Scientist: The target is a C6 domain-containing protein from Steinernema, a genus of roundworms that parasitise insects. The binder is a minibinder of 67 residues. These are the two starting sequences.
Target: MFLAPALLLLLFSKTGFGCIATKNTPGPVAPTKCNQCGDNIRKHETPEDGVPRKAIERDERRQGADGCNRRVIGCDGVPNAQDLFLQWNLMEAGTTRVEGQFDRVDQELECDAQGRWTILREKEKIPITDVECMSV
Starting binder: DIEELAGMSPEERKAAIKDILRGIYYILLKIISEAADELSRKERREIVRLIRETAQRLHKAVDELPQ

A model of the two together, with the target as the first chain:
Amino acid sequence: MFLAPALLLLLFSKTGFGCIATKNTPGPVAPTKCNQCGDNIRKHETPEDGVPRKAIERDERRQGADGCNRRVIGCDGVPNAQDLFLQWNLMEAGTTRVEGQFDRVDQELECDAQGRWTILREKEKIPITDVECMSV
Amino acid sequence: DIEELAGMSPEERKAAIKDILRGIYYILLKIISEAADELSRKERREIVRLIRETAQRLHKAVDELPQ
Repeated sequence: MFLAPALLLLLFSKTGFGCIATKNTPGPVAPTKCNQCGDNIRKHETPEDGVPRKAIERDERRQGADGCNRRVIGCDGVPNAQDLFLQWNLMEAGTTRVEGQFDRVDQELECDAQGRWTILREKEKIPITDVECMSV
Repeated sequence: DIEELAGMSPEERKAAIKDILRGIYYILLKIISEAADELSRKERREIVRLIRETAQRLHKAVDELPQ
């Protein structure tokens, strides 16, 4: 009989009764890039190209409870707005709009393991490269 | 409103035309966003790219109109 099997069983009983977490909580941190997202979202803010745009008024970062970064991008509607939305990746990643609310709109983005800002759309995290605010 | 246009300077008329073009651009984007389930993501991107390029060309053409 080897002492190694008994020692291994004792280690398992100290770390959790009948359950070992799949997370490497006590082990070395293998860095994901989820806290390494940069400023790599192009903001289409200038009206010079004949496109009606609103400036991006909010672009705020925070760290989420999971240690991965979050970003909030938002803009305000024009006075007496009839519509307000953010569009993503030239409409490729759709829009963010709040029904019946045209004074402000905000979208939270999540930094993924590859260091890309993403938006969750229909169970898919879509990498974001471009944002534009539209209000009329 | 033709009567309002006739009373404008050339610069004011160009600005009014640009406002109309920007309104058309907005309407086109709204239509694309509301019909998104009928278009692929790549098709939406390509249509929006074309609309933006066209809007830029029209905007430049308005700037080049004679005084």
Which part of the target does the binder sit on?

Colleague: A patch of strands and loops. The strands bring target residues D83, F85, T95, E132 and M134, and the loops bring E48 to R53, M91, E92, R97 and E99. So it mixes greasy spots, such as F85, M91 and M134, with charges of both signs. The binder covers it with helices 2 and 3. Every structure and every binding effect we discuss is computed; nothing has been measured.

Scientist: Start with helix 3. If it isn't too much trouble, is A55D likely to hurt the interaction with the target?

Colleague: Yes, it likely hurts it, so the parent sequence stays as it is. Binder A55 is small and only grazes target D49 and G50. The model finds no dependable placement for the D55 variant, so its new contacts can't be read. My inference is that a negative charge is unwelcome beside the target's own acid, D49.

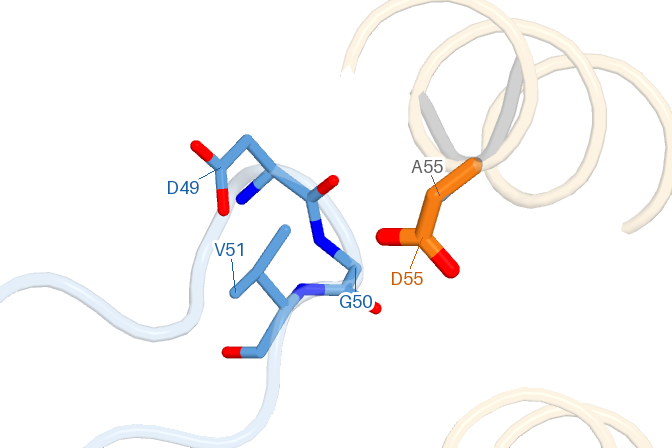
A55D with the variant laid onto the earlier design's pose, showing the old side chain in gray, the new one in orange and target residues D49, G50 and V51 in blue. Here and below, any dashes link polar atoms that lie close in one sampled model; only those that persist from model to model count as bonds in the text.

Scientist: In the computational model, does Y25F, on helix 2, tighten or loosen the complex?

Colleague: It loosens the predicted complex, and Y25 stays. In the parent sequence, Y25 lies against target V51 and M134. F25 keeps the ring and loses only the hydroxyl, so that polar group probably matters here. The contacts don't show how, because no hydrogen bond is listed for Y25 at this step and the variant has no reliable pose.

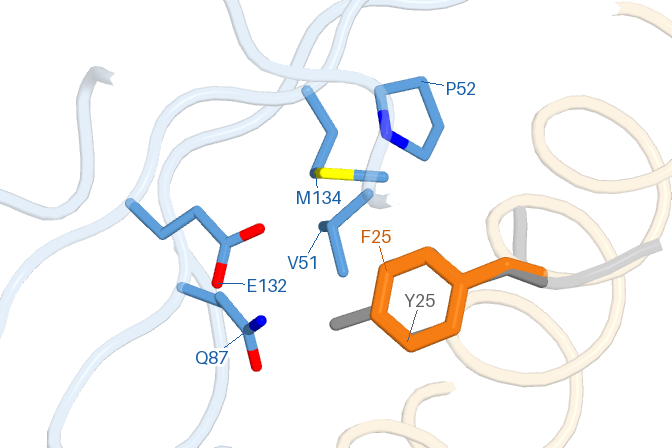
Y25F with the variant laid onto the earlier design's pose, near target residues V51, P52, Q87, E132 and M134.

Scientist: I only have budget for variants that improve binding. Does A35M, also on helix 2, qualify?

Colleague: It qualifies; predicted binding goes up, and M35 joins the parent sequence. Yet neither A35 nor M35 has a steady contact with the target, so the interface doesn't explain the gain. A larger greasy side chain might help the binder's own packing, but that is a guess.

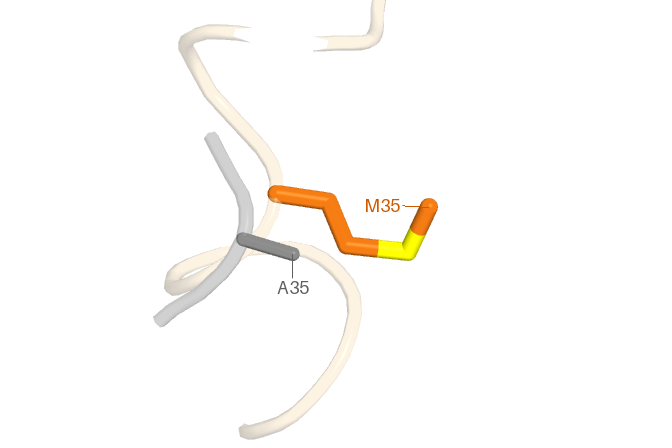
A35M on helix 2, with no target residue close enough to be drawn.

Scientist: Does the S33N variant hold on to the target more tightly?

Colleague: Seemingly not; its grip is predicted to loosen, and S33 is kept. S33 is a small side chain resting on target M91. N33 is bulkier and still uncharged, and the model can't place the variant dependably. Perhaps the extra polar bulk sits poorly against a greasy methionine.

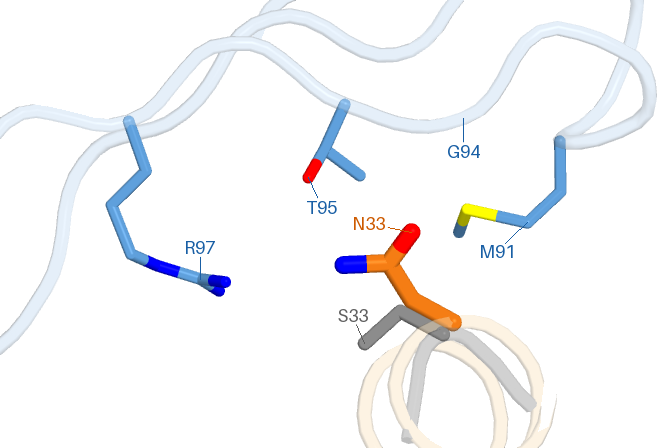
S33N with the variant laid onto the earlier design's pose, near target residues M91, G94, T95 and R97.

Scientist: Now a pair, I32S on helix 2 with H59R on helix 3. Is it likely to hurt the interaction?

Colleague: Yes, and by a large margin in the prediction, so neither mutation is carried forward. I32 packs against target M91, while H59 touches G50 and its side chain hydrogen-bonds to that residue's backbone. The variant has no trustworthy pose. Swapping a greasy side chain for a small polar one plausibly costs contact at M91, but the two mutations came together and the blame can't be divided.

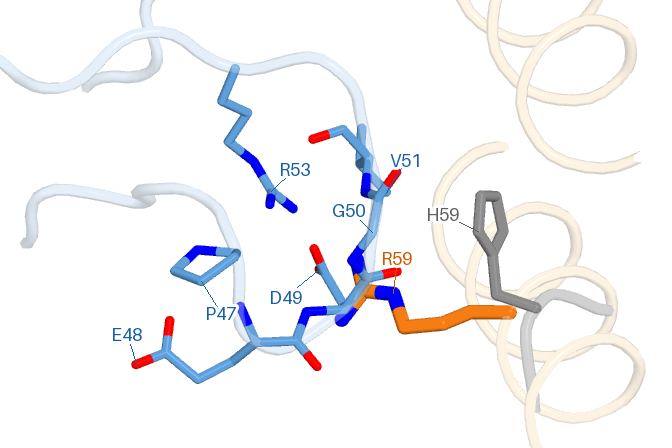
H59R, from the step pairing it with I32S, with the variant laid onto the earlier design's pose near target residues P47, E48, D49, G50, V51 and R53.

Scientist: Does the pair Y25W and H59F tighten or loosen the modelled complex?

Colleague: It loosens it badly, and the parent sequence again stands. There, Y25 touches target V51, P52 and M134 and hydrogen-bonds to E132, while H59 holds the backbone of G50. Both replacements are aromatic, but F59 has no polar group to keep that bond. That may be part of the loss; with no dependable pose and two mutations at once, the share of each is unknown.

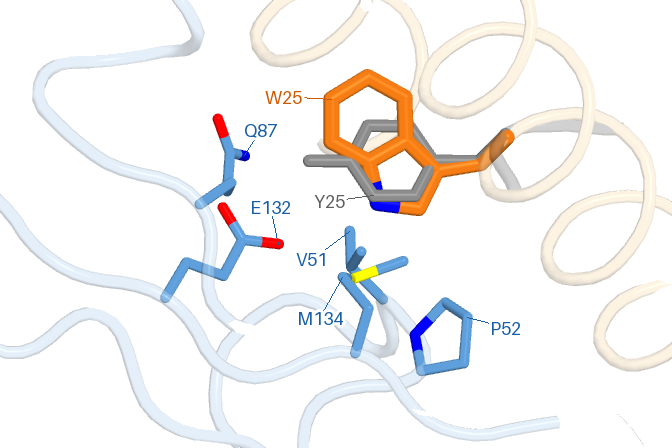
Y25W, from the step pairing it with H59F, with the variant laid onto the earlier design's pose near target residues V51, P52, Q87, E132 and M134.

Scientist: Back to my budget. Does Q56K on helix 3 earn a place?

Colleague: It does; binding is predicted to rise, and K56 enters the parent sequence. Q56 hydrogen-bonds to target D49 and lies against it. K56 gives up the hydrogen bond but keeps the touch. The likely benefit is its positive charge, close to the acidic residues E48 and D49.

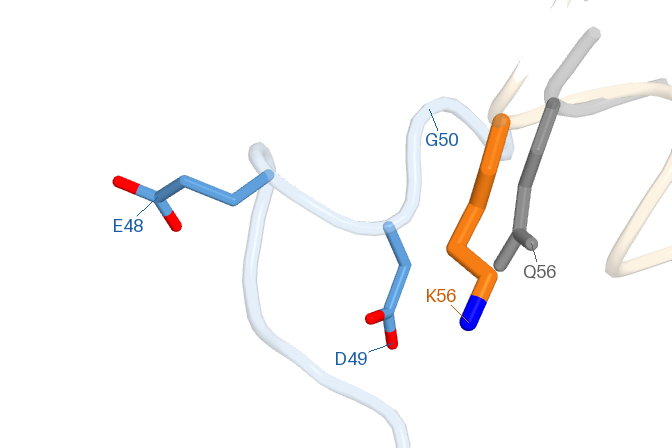
Q56K near target residues E48, D49 and G50.

Scientist: Does the double variant S33D and R41K hold on more tightly?

Colleague: Seemingly not; its predicted grip weakens greatly, and both mutations are dropped. S33 rests on target M91. R41, on helix 3, touches E92 and I126 and forms a salt bridge, a pairing of opposite charges, with E124. K41 keeps the positive charge, so charge alone doesn't account for the loss. Without a reliable pose, the contacts can't say which mutation does the harm.

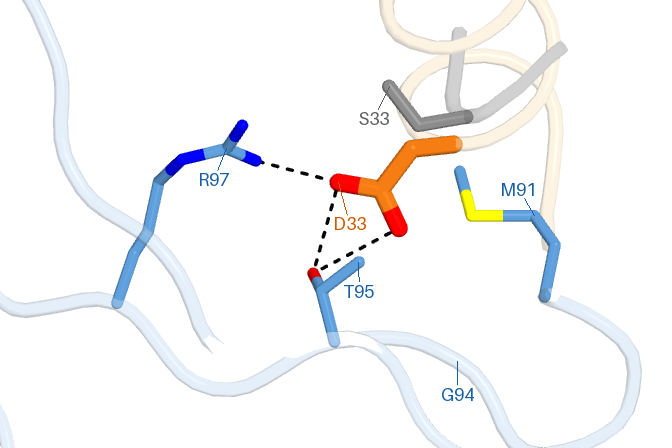
S33D, from the step pairing it with R41K, near target residues M91, G94, T95 and R97.

Scientist: S33D again, this time with Y26M, both on helix 2. Is that likely to hurt the interaction?

Colleague: No, it should actually help, by prediction, and both mutations are carried forward. Y26 hydrogen-bonds to target D83 and packs on D83, F85, M134 and V136. M26 loses that bond but reaches P52 and S135 as well. D33 stays on M91 and adds a hydrogen bond to T95 and a salt bridge with R97. An acid facing R97 makes sense by charge, though the pair can't be split. The earlier failure also shows that D33 doesn't guarantee a gain in every combination.

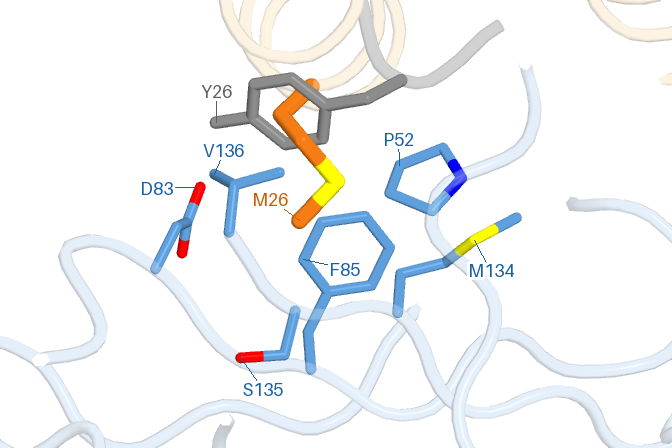
Y26M, from the step pairing it with S33D, near target residues P52, D83, F85, M134, S135 and V136.

Scientist: Does M26L, together with K60E on helix 3, tighten or loosen the complex?

Colleague: It loosens it heavily in the model, so M26 and K60 remain. L26 keeps most of the contacts of M26, with P52, F85, M134, S135 and V136 on the target, and loses only D83. Residue 60 has no steady target contact before or after. Those small changes don't explain so large a drop, and neither mutation can be singled out.

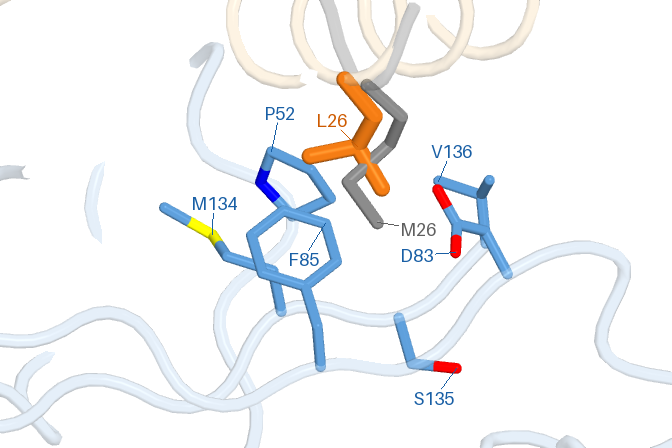
M26L, from the step pairing it with K60E, near target residues P52, D83, F85, M134, S135 and V136.

Scientist: K30R and E34D, both on helix 2. Do they qualify for the budget?

Colleague: They qualify; predicted binding goes up, and the parent sequence takes both. K30 only packs on target R97. R30 also covers D83 and F85 and forms salt bridges with D83 and E99, despite sitting near the like-charged R97. E34 has no steady target contact, whereas D34 pairs with R97. The added charge pairs probably help, but the step doesn't separate the two mutations.

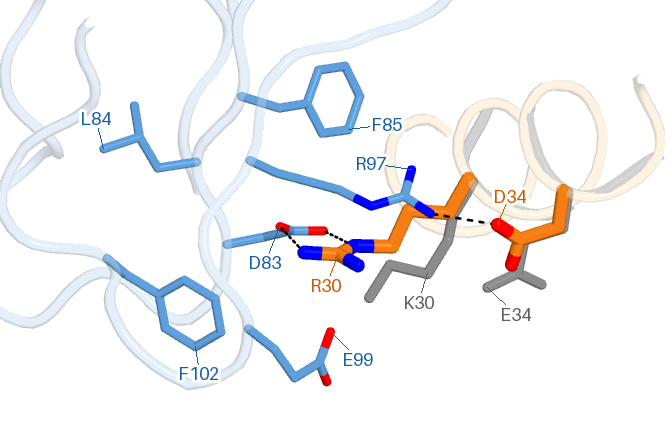
K30R and E34D near target residues D83, L84, F85, R97, E99 and F102.

Scientist: What if residue 30 becomes greasy? Does the R30I variant grip the target more tightly?

Colleague: Seemingly not; its grip is predicted to loosen, so R30 stays. I30 still packs on target F85 and R97, but the salt bridges with D83 and E99 are gone. D33 and D34 on the binder also lose theirs with R97. Here a single mutation is tested, and the likely reason is the missing positive charge.

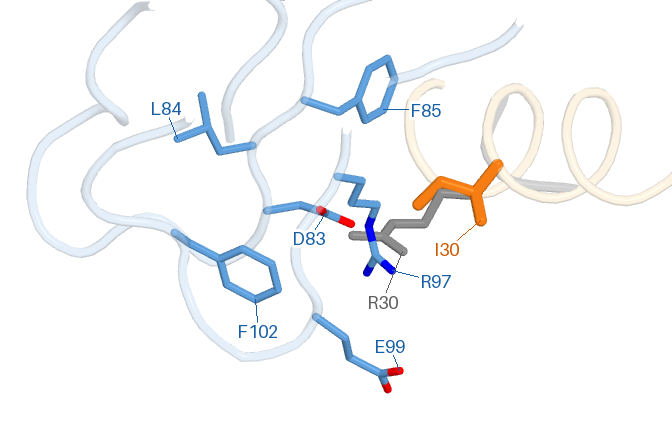
R30I near target residues D83, L84, F85, R97, E99 and F102.

Scientist: Is R41S, on helix 3, likely to hurt the interaction?

Colleague: No, the predicted interaction stays about the same, and the parent sequence keeps R41. In the current model R41 only packs on target E92, and S41 does too. The arginine's charge seems to contribute little in this context, as it forms no salt bridge there now.

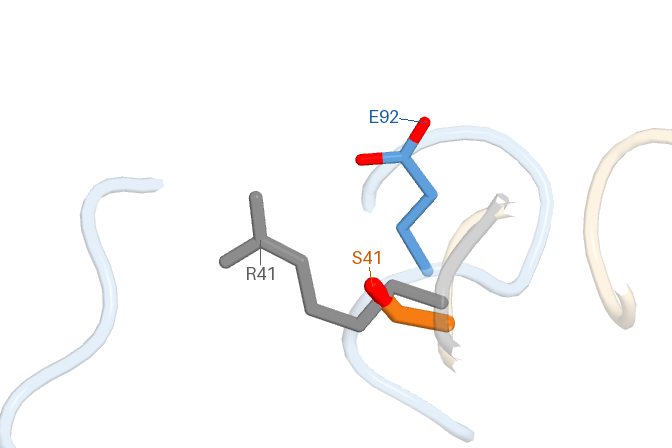
R41S near target residue E92.

Scientist: Does D33E with D34Y tighten or loosen the modelled complex?

Colleague: It loosens it by a wide margin, and both aspartates stay. E33 keeps the hydrogen bond to target T95 and the salt bridge with R97, losing only its touch on G94. Y34 has no steady target contact, so the second salt bridge with R97 disappears. Losing that charge is a plausible cause, but the mutations came together. Nearby, R30 also comes away from D83 and F85.

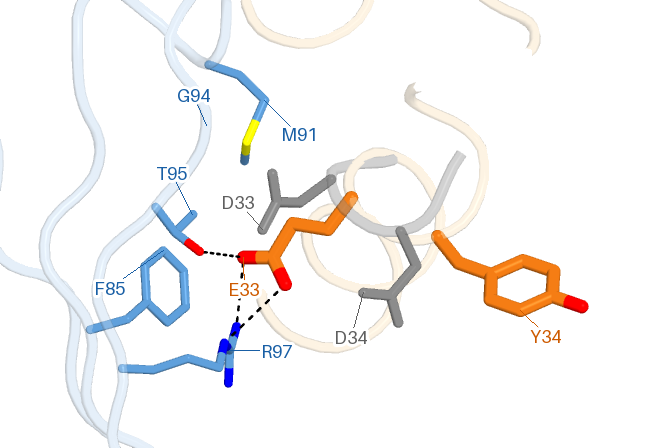
D33E and D34Y near target residues F85, M91, G94, T95 and R97.

Scientist: The starting design had a tyrosine at 26. Is M26Y worth the budget now?

Colleague: It isn't; binding is predicted to fall sharply, and M26 remains. Y26 gains a hydrogen bond to the backbone of target S135 and touches V51, but it loses P52 and D83. R30 also lets go of D83 and F85, and Y25 of P52. The bulkier, rigid ring probably fits this version of the interface less well, and its new hydrogen bond doesn't make up for that.

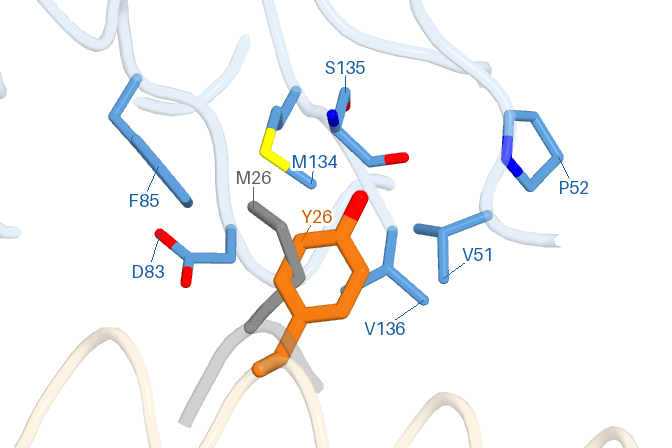
M26Y near target residues V51, P52, D83, F85, M134, S135 and V136.

Scientist: On helix 3, does the variant with R44K and H59Y hold on more tightly?

Colleague: Seemingly not; the model has its grip much weaker, and neither mutation is kept. The side chain of R44 hydrogen-bonds to the backbone of target E92, and K44 bonds to that of M91 instead. H59 sits on G50, while Y59 shifts to V51 and P52. Binder residues R22, Y25 and M26 all lose P52. The larger ring at 59 may crowd that spot, but the pair leaves this open.

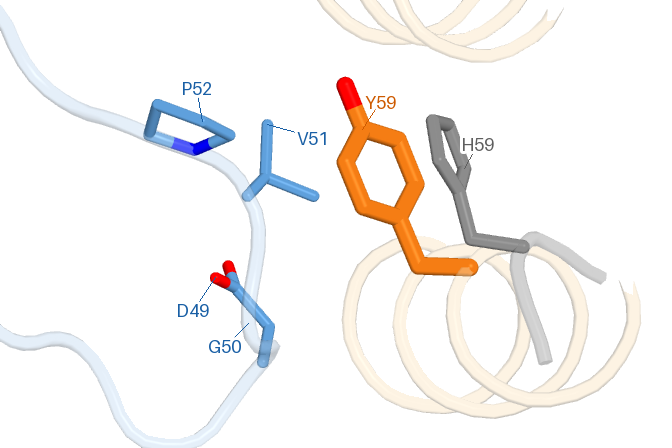
H59Y, from the step pairing it with R44K, near target residues D49, G50, V51 and P52.

Scientist: So which sequence comes out best overall?

Colleague: The parent sequence as it stood before R30I was tried. It carries Y26M, K30R, S33D, E34D, A35M and Q56K, and its predicted binding is far better than the starting design's.
Final binder: DIEELAGMSPEERKAAIKDILRGIYMILLRIIDDMADELSRKERREIVRLIRETAKRLHKAVDELPQ

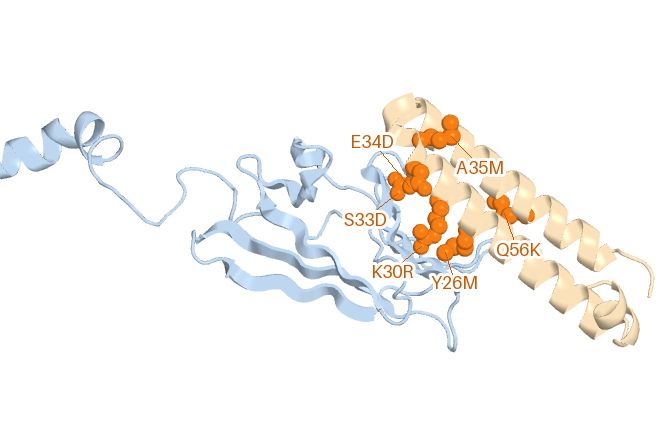
The whole final complex, with the target in pale blue, the binder in pale orange and the side chains that differ from the start as orange spheres.

Scientist: What does this target want from a binder?

Colleague: The predictions favor a greasy centre ringed by matched charges. On helix 2, L29 and M26 cover target F85 and M134, with L29 also on M91. Position 26 favors a flexible greasy side chain: methionine does well, while tyrosine fails in the later design and leucine fails in a pair. Y25 is best left alone, since phenylalanine loses ground by itself and tryptophan does so in a pair.

Around that centre, charge should answer charge. Position 30 wants a positive side chain for D83 and E99, and isoleucine there is predicted to be worse. Positions 33 and 34 favor aspartate facing R97, though the evidence comes from paired mutations, and D33 also sits in one failed pair. On helix 3, position 56 favors lysine, which in the final model forms a salt bridge with E48. R45 pairs with E92 and R52 with E132, but neither was varied.

Avoid an acid at 55, close to D49. Be wary of replacing H59 beside G50: arginine, phenylalanine and tyrosine all appear in steps that fare far worse, though always with a second mutation. Position 41 looks tolerant of serine in the later design. And A35M is a reminder that a predicted gain can come from a residue that never steadily touches the target.